Engineer: A lone histidine stands out at this site, on a helical surface it shares with leucines, isoleucines and several glutamates. The target is a Sel1 repeat family protein from Shewanella: MHKDGSIAGKIDFIQAFEAFSSGASLGDRPSQIFLASAYETGEGVKINYKEALKWHLAAAQDNDTEQLKVCDYYTNGWGTKIDYKKSFEYCRRASINGNAEATQRLANHFYRGWGVEKNIMKAYSLLIVSKELGNTSVDKYLSYIKTLLSEDEILKSQGEVEFWLEEITIKELQNIHLKRTSGL

The starting design is a 66-residue minibinder: MKKRLIRNVRKALKKAEKKAEKEGDEKSKEVIEELIEEIDELTKEGDEEALEEVVSFAFLLILEYR

Here is the predicted structure of the unmutated complex.
Amino acid sequence: MHKDGSIAGKIDFIQAFEAFSSGASLGDRPSQIFLASAYETGEGVKINYKEALKWHLAAAQDNDTEQLKVCDYYTNGWGTKIDYKKSFEYCRRASINGNAEATQRLANHFYRGWGVEKNIMKAYSLLIVSKELGNTSVDKYLSYIKTLLSEDEILKSQGEVEFWLEEITIKELQNIHLKRTSGL
Amino acid sequence: MKKRLIRNVRKALKKAEKKAEKEGDEKSKEVIEELIEEIDELTKEGDEEALEEVVSFAFLLILEYR
């Protein structure tokens, strides 16, 4: 109720921050995500991108949204030195977990040669995968990048798209299989 | 289960079916054909638990013929 900047609202946020800080230290993933966001936005604590990255990293092991956050931090040097090899790795993990936005980020890594050898055909393929995963904002980038490719490269990109979608599907199926076999 | 996942599982099973046929594994080919039909029926019925069980089994065949 007190999100209007009142004194009572500020006390509530500080108390919430302290509770989440305790939970995050004990390994609670939702607490870690809350704490990362608090340091990123300055809610209940002074903005600190180094601390935000620390908690995004803690939460990113099995969470595609957090993996994308870590990718963006390393890509832009938020709270750390720019590290394109690490940003590529985390965006790749998020993409394999089916994250459409991370797949677009990964396409940009191939387009620019960030942490990986530049490859326009793979960038094009990954934008198609991103669209298949639900990212509707990539259409204008697809139109442009297609003009940079030969017809043979466009045909080869179909195989790349199928490969990436298969990898994502296999990961999703593996998670379903493990859930069913581990719950006994 | 997401429509996209079901579509991609069907595609992966059809790829496995073709590879089983190429290798002369008629028993696996028949099992895969039956799985595709079962997935189609369960999707139509909306039986999420049965779909998860069938796709969990399908995963093993998809890996086998990858």

How do they meet?

Analyst: The structures are models, so every effect on binding is a prediction rather than a measurement. The binder lays helices 1 and 3 against the target around Leu173 and that histidine, His177. Residues numbered above 100 are always the target's, and the rest are the binder's. Each step is compared with the incumbent, the best design so far.

Engineer: What does Val55Ala do in helix 3?

Analyst: It makes a better predicted binder and becomes the incumbent. Valine packs against Leu173 and Ile176, whereas alanine only grazes Leu173, and Glu52 gains a salt bridge to Lys179. The smaller side chain may let the helix settle more comfortably, and alanine also favors helices more than valine does.

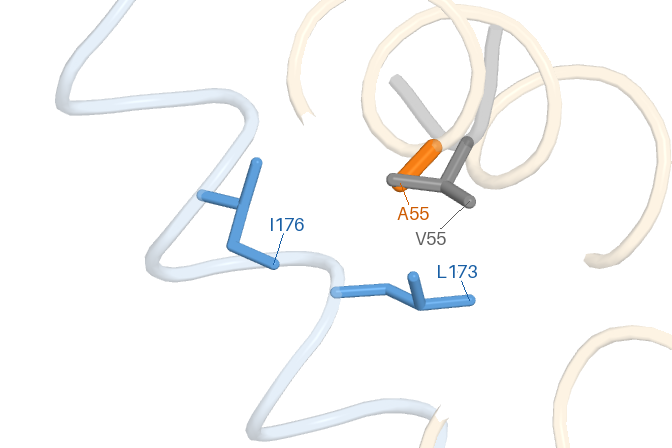
Val55Ala beside Leu173 and Ile176, with the old side chain gray, the new one orange and target residues blue. Only one of the repeated predictions is pictured each time, with dashes for its possible hydrogen bonds; the text goes by what most predictions agree on, which may be fewer bonds.

Engineer: And Glu53Ala, in the same helix?

Analyst: That is predicted to be neutral, so the incumbent stays. Glu53 rests against Arg180, which alanine hardly reaches. Glu52 also loses its salt bridges to Lys179 and Arg180, suggesting that these pairings at the edge are dispensable.

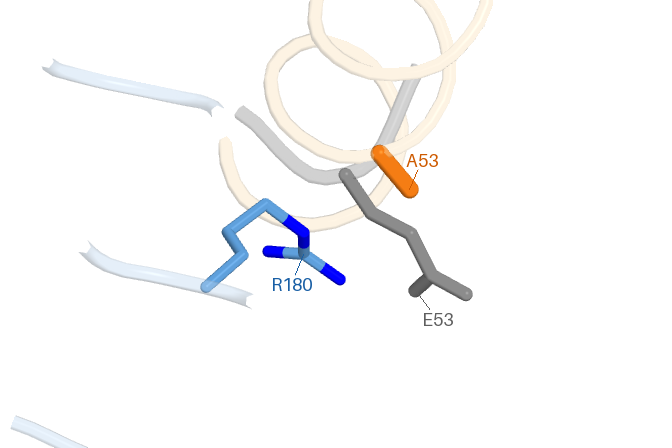
Glu53Ala near the target's Arg180.

Engineer: What about Lys19Arg in helix 1?

Analyst: The modelled interface is no better or worse. Both side chains are positive, and neither keeps a steady contact with the target here.

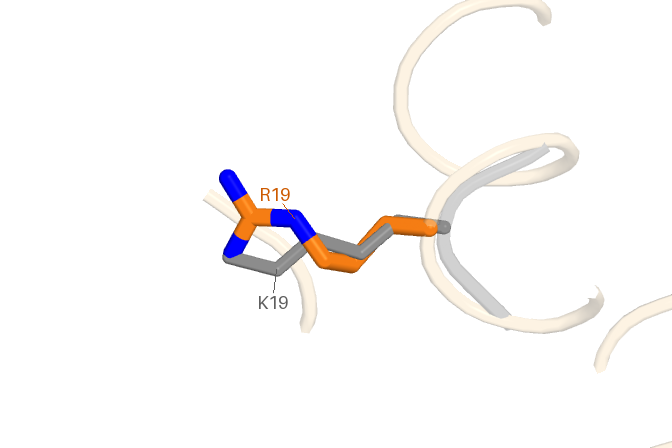
Lys19Arg, with no target residue near enough to draw.

Engineer: And next door, Lys18Arg?

Analyst: It is predicted to be neutral too. Position 18 stays clear of the target with either residue, so Lys18 is kept.

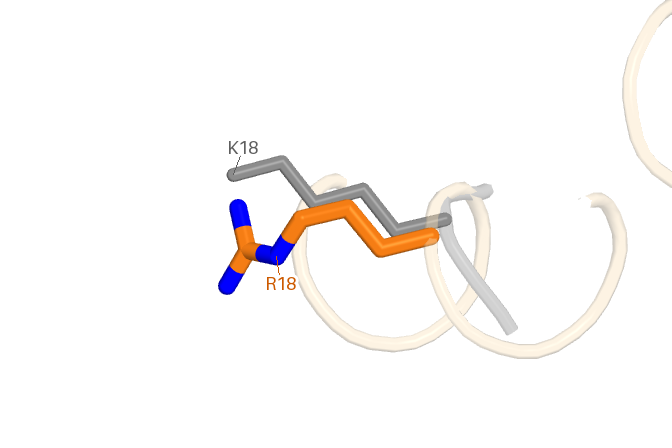
Lys18Arg, with no target residue within drawing range.

Engineer: How does Phe59Trp fare in helix 3?

Analyst: It is a poorer predicted binder. Phenylalanine lies across Leu173, Gln174 and His177; tryptophan reaches Ile170 but leaves His177. Ser56 loses its backbone hydrogen bond to that histidine, and Glu52 loses its salt bridges. At the other end, Ile62 gains Ile170, and Arg66 gains Phe163 and Glu166. The bulkier ring may shift the helix, with the new contacts failing to compensate.

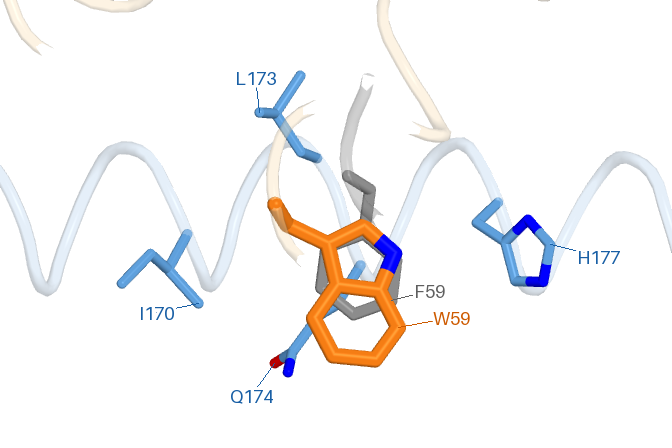
Phe59Trp among Ile170, Leu173, Gln174 and His177.

Engineer: What happens with Leu60Lys, one residue along?

Analyst: Predicted binding is about the same, and Leu60 stays. Lysine packs on His177 as leucine does, presumably through its hydrocarbon stem, while Met1 picks up Ile176. The position appears to tolerate a charged tip.

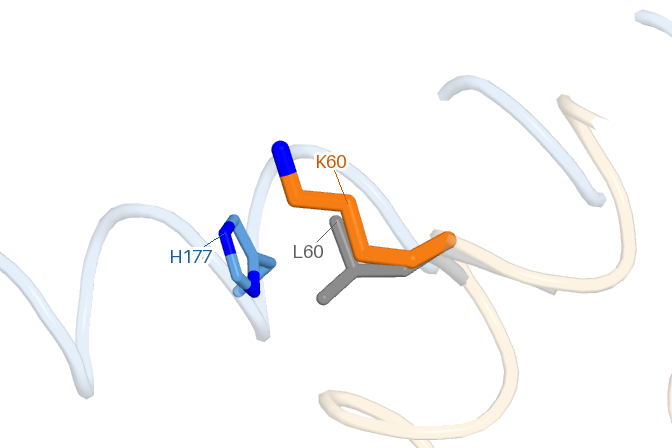
Leu60Lys next to His177.

Engineer: What about Leu5Asn, early in helix 1?

Analyst: The modelled interface deteriorates sharply. Leucine packs against Glu172, and asparagine keeps that contact and adds a hydrogen bond. However, the salt bridges from Arg4 to Glu172 and from Glu52 to Lys179 disappear, though Met1 gains Ile176 and Ile62 gains Ile170. A hydrogen bond is probably a poor exchange for leucine's nonpolar bulk, and asparagine may also weaken the helix.

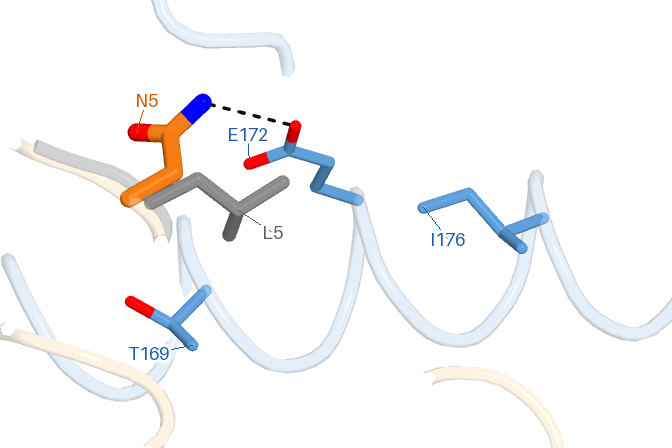
Leu5Asn with Thr169, Glu172 and Ile176.

Engineer: Suppose Leu60Arg, Ile62Tyr and Arg66Ile come together, toward the C-terminus.

Analyst: They are predicted to destabilize the complex severely. In the incumbent, Leu60 lies on His177, Ile62 brushes Ile170 and Leu173, and Arg66 pairs with Glu167 while covering Ile170. The variant has no reliable placement on the target, so its contacts cannot be read. Losing the charge or crowding position 62 could matter, but no single mutation can be blamed.

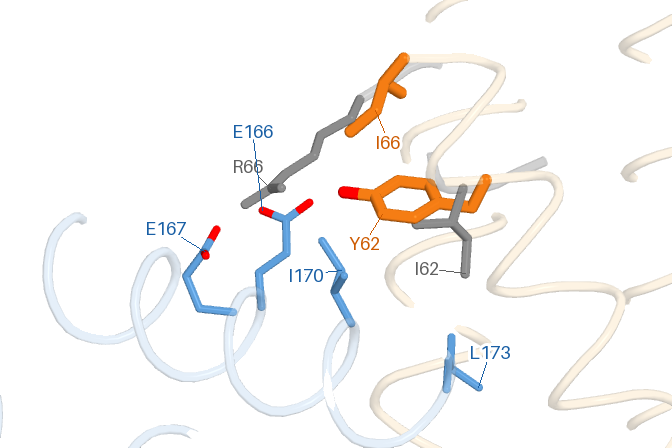
Arg66Ile and Ile62Tyr, overlaid on the earlier design's pose, near Glu166, Glu167, Ile170 and Leu173.

Engineer: How about Val9Thr and Ala12Val in helix 1, with Phe59Tyr?

Analyst: The modelled interface improves, and this becomes the incumbent, still carrying Ala55. Threonine keeps valine's packing on Leu173. Val12 reaches Glu166 and Thr169, where alanine had no lasting contact. Tyrosine retains phenylalanine's partners, adds Ile170 and hydrogen bonds to Gln174. Met1 also gains Ile176 and Ile62 gains Ile170, while the bridge from Glu52 to Lys179 and Ser56's backbone bond to His177 are lost. Broader packing and the new hydrogen bond plausibly help, but the credit belongs to the set.

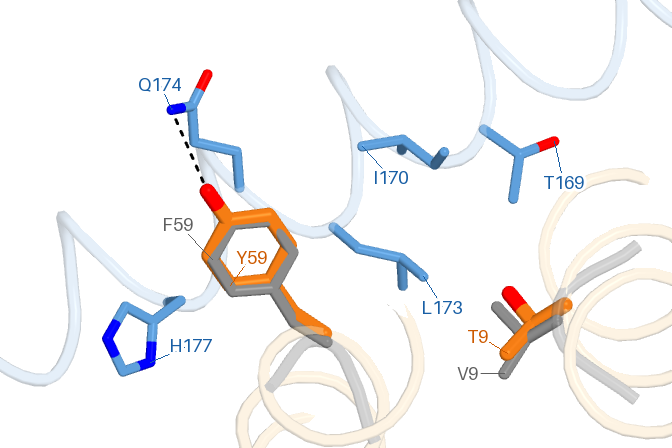
Phe59Tyr and Val9Thr with Thr169, Ile170, Leu173, Gln174 and His177.

Engineer: What follows from Thr9Ile, with Glu49Leu and Glu52Arg in helix 3?

Analyst: The combination is predicted to be deleterious. Isoleucine still packs on Leu173, but both glutamates give up salt bridges to Arg180: Leu49 has no steady partner, and Arg52 only skims Ile176. Met1 also leaves Ile176. Removing the negative charge facing Arg180 is a plausible cause, though the larger residue at position 9 could contribute.

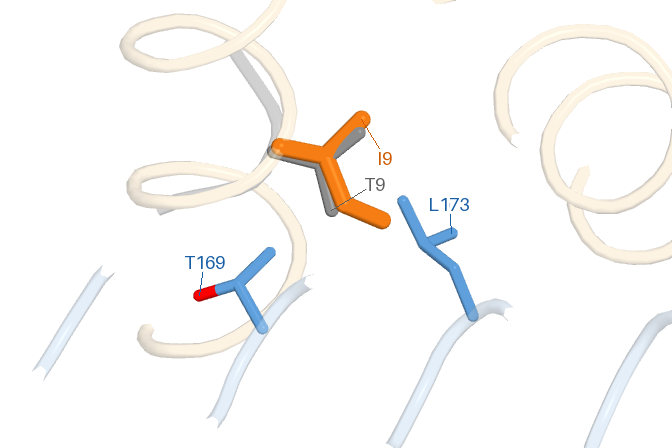
Thr9Ile beside Thr169 and Leu173.

Engineer: And Leu60Ile by itself?

Analyst: It is predicted to be neutral, leaving the incumbent in place. Isoleucine takes over the packing on His177. As with lysine, the exact shape seems unimportant among side chains that can lie against this ring.

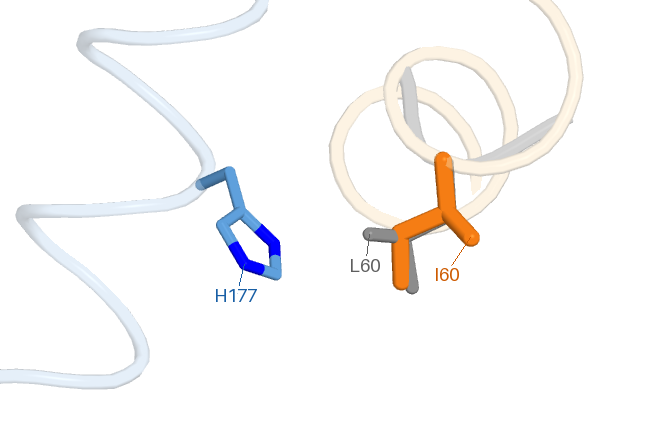
Leu60Ile alongside His177.

Engineer: What if Lys19Arg and Glu53Ala are joined by Leu42Gly in helix 2?

Analyst: The modelled interface holds level, and none is carried forward. Positions 19 and 42 have no steady target contact before or after, and position 53 only brushes Arg180 either way. Glycine usually costs a helix some stability, so this is no assurance about the binder's own fold.

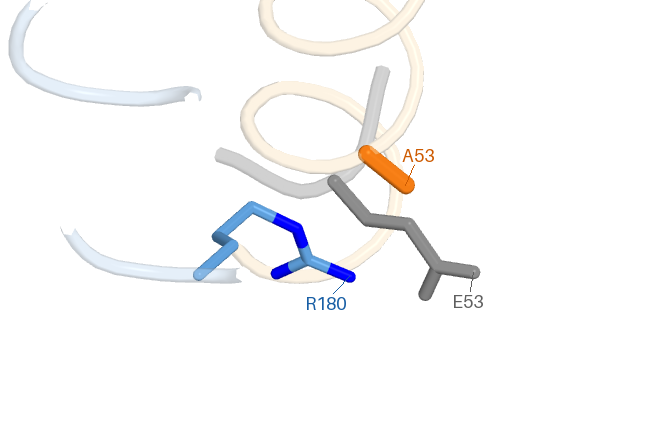
Glu53Ala shown with Arg180.

Engineer: Now take Lys15Leu in helix 1, with Lys19Arg and Leu42Gly.

Analyst: That gives a poorer predicted binder. Lys15 forms a salt bridge with Glu166, whereas leucine packs on Glu162 instead. Arg19 picks up the bridge to Glu166, and Gly42 stays away from the target. Since those two mutations were tolerated in the previous step, Lys15Leu is the likeliest cause, and a charge supplied from position 19 seems an inadequate substitute.

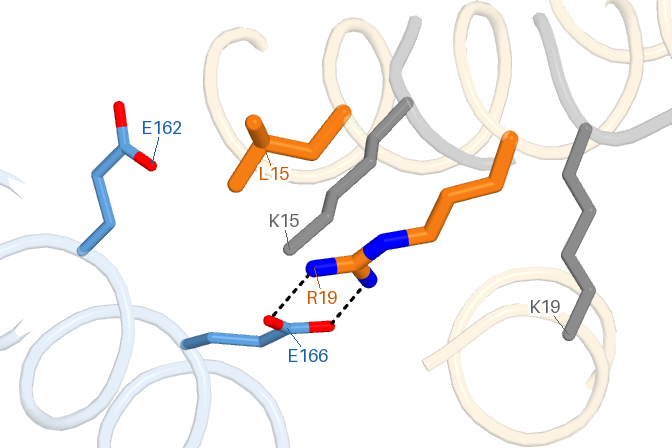
Lys15Leu and Lys19Arg near Glu162 and Glu166.

Engineer: What about Lys19Arg, Glu53Lys and Tyr59His?

Analyst: Together they are predicted to be strongly deleterious. Histidine keeps Leu173 and Gln174 but loses tyrosine's packing on Ile170 and His177, along with the hydrogen bond to Gln174. Lys53 lies against Arg180, bringing like charges together where glutamate made only slight contact, and Arg19 just grazes Glu166. The smaller, more polar ring and the charge reversal may both contribute.

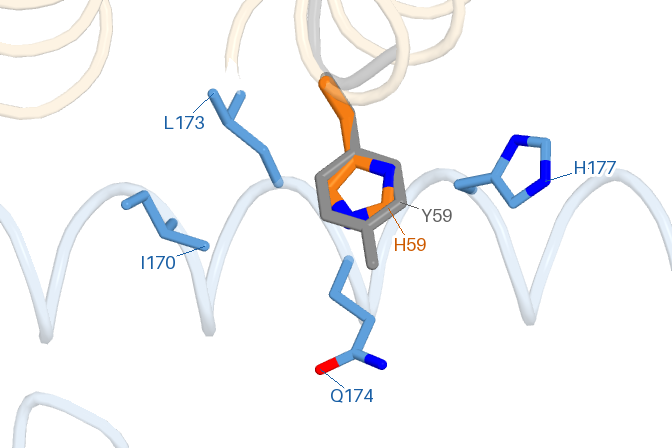
Tyr59His among Ile170, Leu173, Gln174 and His177.

Engineer: And Val12Leu, Glu52Arg and Glu53Ala?

Analyst: Predicted binding is essentially unchanged, so the incumbent stands. Leucine covers Glu166 and Thr169 as valine does. Arg52 drops the salt bridge to Arg180 and only skims it and Ile176, while position 53 remains marginal. Lys15 gains a bridge to Glu162, but Met1 leaves Ile176 and Tyr59 leaves Ile170. Glu52Arg is tolerable in this company, which shifts suspicion for the earlier setback toward Glu49Leu or Thr9Ile.

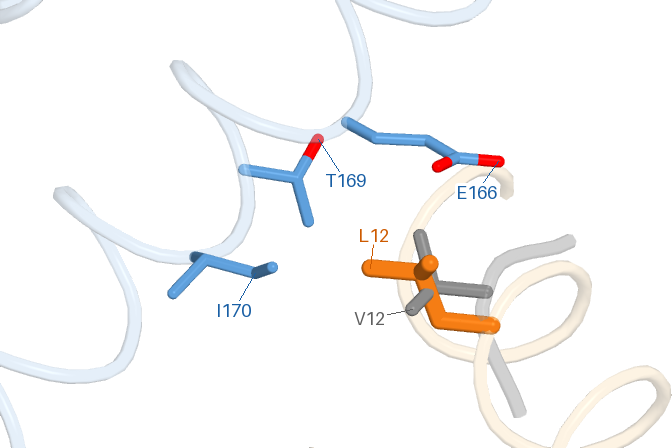
Val12Leu with Glu166, Thr169 and Ile170.

Engineer: What does Glu37Ala do in helix 2?

Analyst: It is predicted to be neutral and is not kept. Neither side chain has a lasting contact with the target.

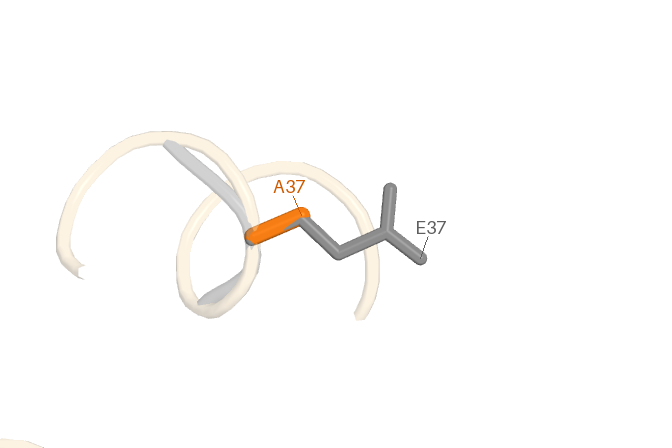
Glu37Ala, with no target residue close enough to show.

Engineer: And Tyr59Ala?

Analyst: That is predicted to destabilize the complex. Alanine retains only Leu173, giving up Ile170, His177 and both the packing and hydrogen bond with Gln174. Leu63 reaches Gln174, apparently without making up for the ring. This single mutation isolates the value of the tyrosine side chain. Its cost is smaller than that of the set containing Tyr59His, so lost ring contacts probably do not explain all of that decline.

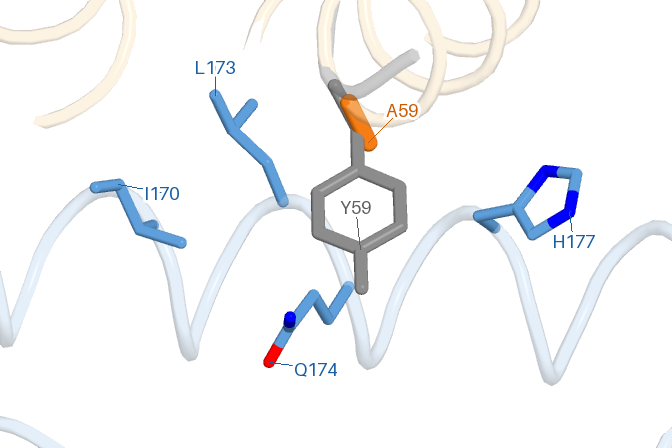
Tyr59Ala opposite Ile170, Leu173, Gln174 and His177.

Engineer: What about Met1Lys and Arg66Leu, at the two ends, with Glu49Asp?

Analyst: The modelled interface deteriorates. Lysine loses methionine's packing on Ile176. Aspartate keeps the negative charge but is shorter, and its contact with Arg180 is only glancing, with no salt bridge. Leu66 gives up arginine's bridge to Glu167 and its packing on Ile170, merely brushing Glu166. Each mutation removes something, so the cost cannot be divided among them.

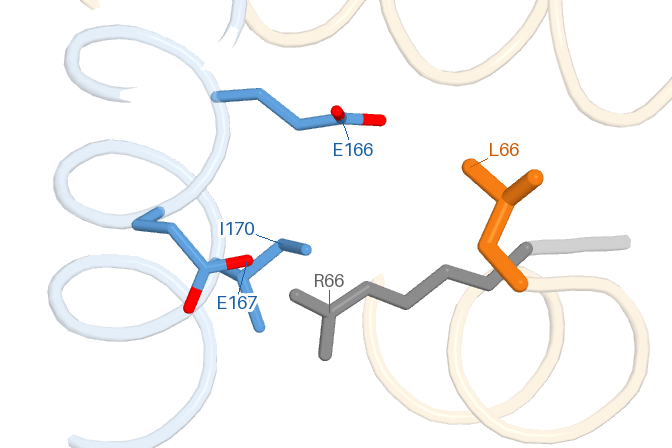
Arg66Leu near Glu166, Glu167 and Ile170.

Engineer: Which design comes out best overall?

Analyst: The one carrying Val9Thr, Ala12Val, Val55Ala and Phe59Tyr. It is a far better predicted binder than the start, with a confidently modelled interface: MKKRLIRNTRKVLKKAEKKAEKEGDEKSKEVIEELIEEIDELTKEGDEEALEEVASFAYLLILEYR

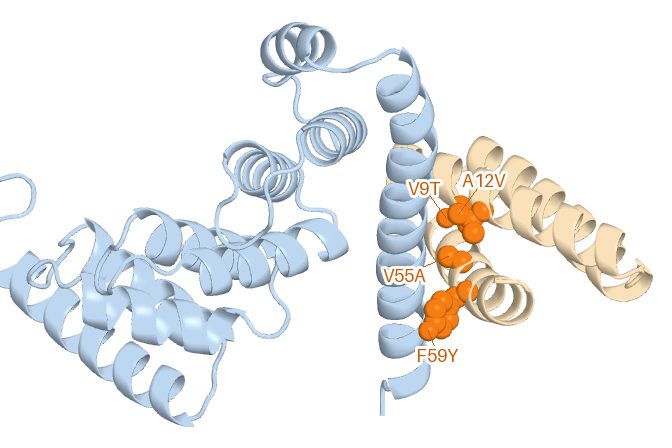
The whole final complex, with the target pale blue, the binder pale orange and side chains that differ from the start as orange spheres.

Engineer: So what does this target want from a binder?

Analyst: The predictions favor close packing along Thr169, Ile170, Leu173, Ile176 and His177, with complementary charges around it. Position 59 suits a six-membered aromatic ring, and in the best design tyrosine spans Ile170 to His177 and hydrogen bonds to Gln174. Position 55 does better with alanine than valine, and position 5 with leucine than asparagine. Thr9 meets Leu173, valine or leucine at 12 covers Glu166 and Thr169, and Ser56 hydrogen bonds to His177. Position 60 accepts leucine, isoleucine or lysine.

Around the rim, the favored design sets Arg4 against Glu172, Lys15 against Glu166, Arg66 against Glu167 and Glu49 against Arg180, though support for each pairing is indirect. Glu52 appears more replaceable, and the changes tried at 18, 19, 37 and 42 offer no predicted gain. The models argue against tryptophan or alanine at 59 and asparagine at 5. Less certainly, they caution against histidine at 59, lysine at 53, and hydrophobic replacements for the charges at 15, 49 and 66.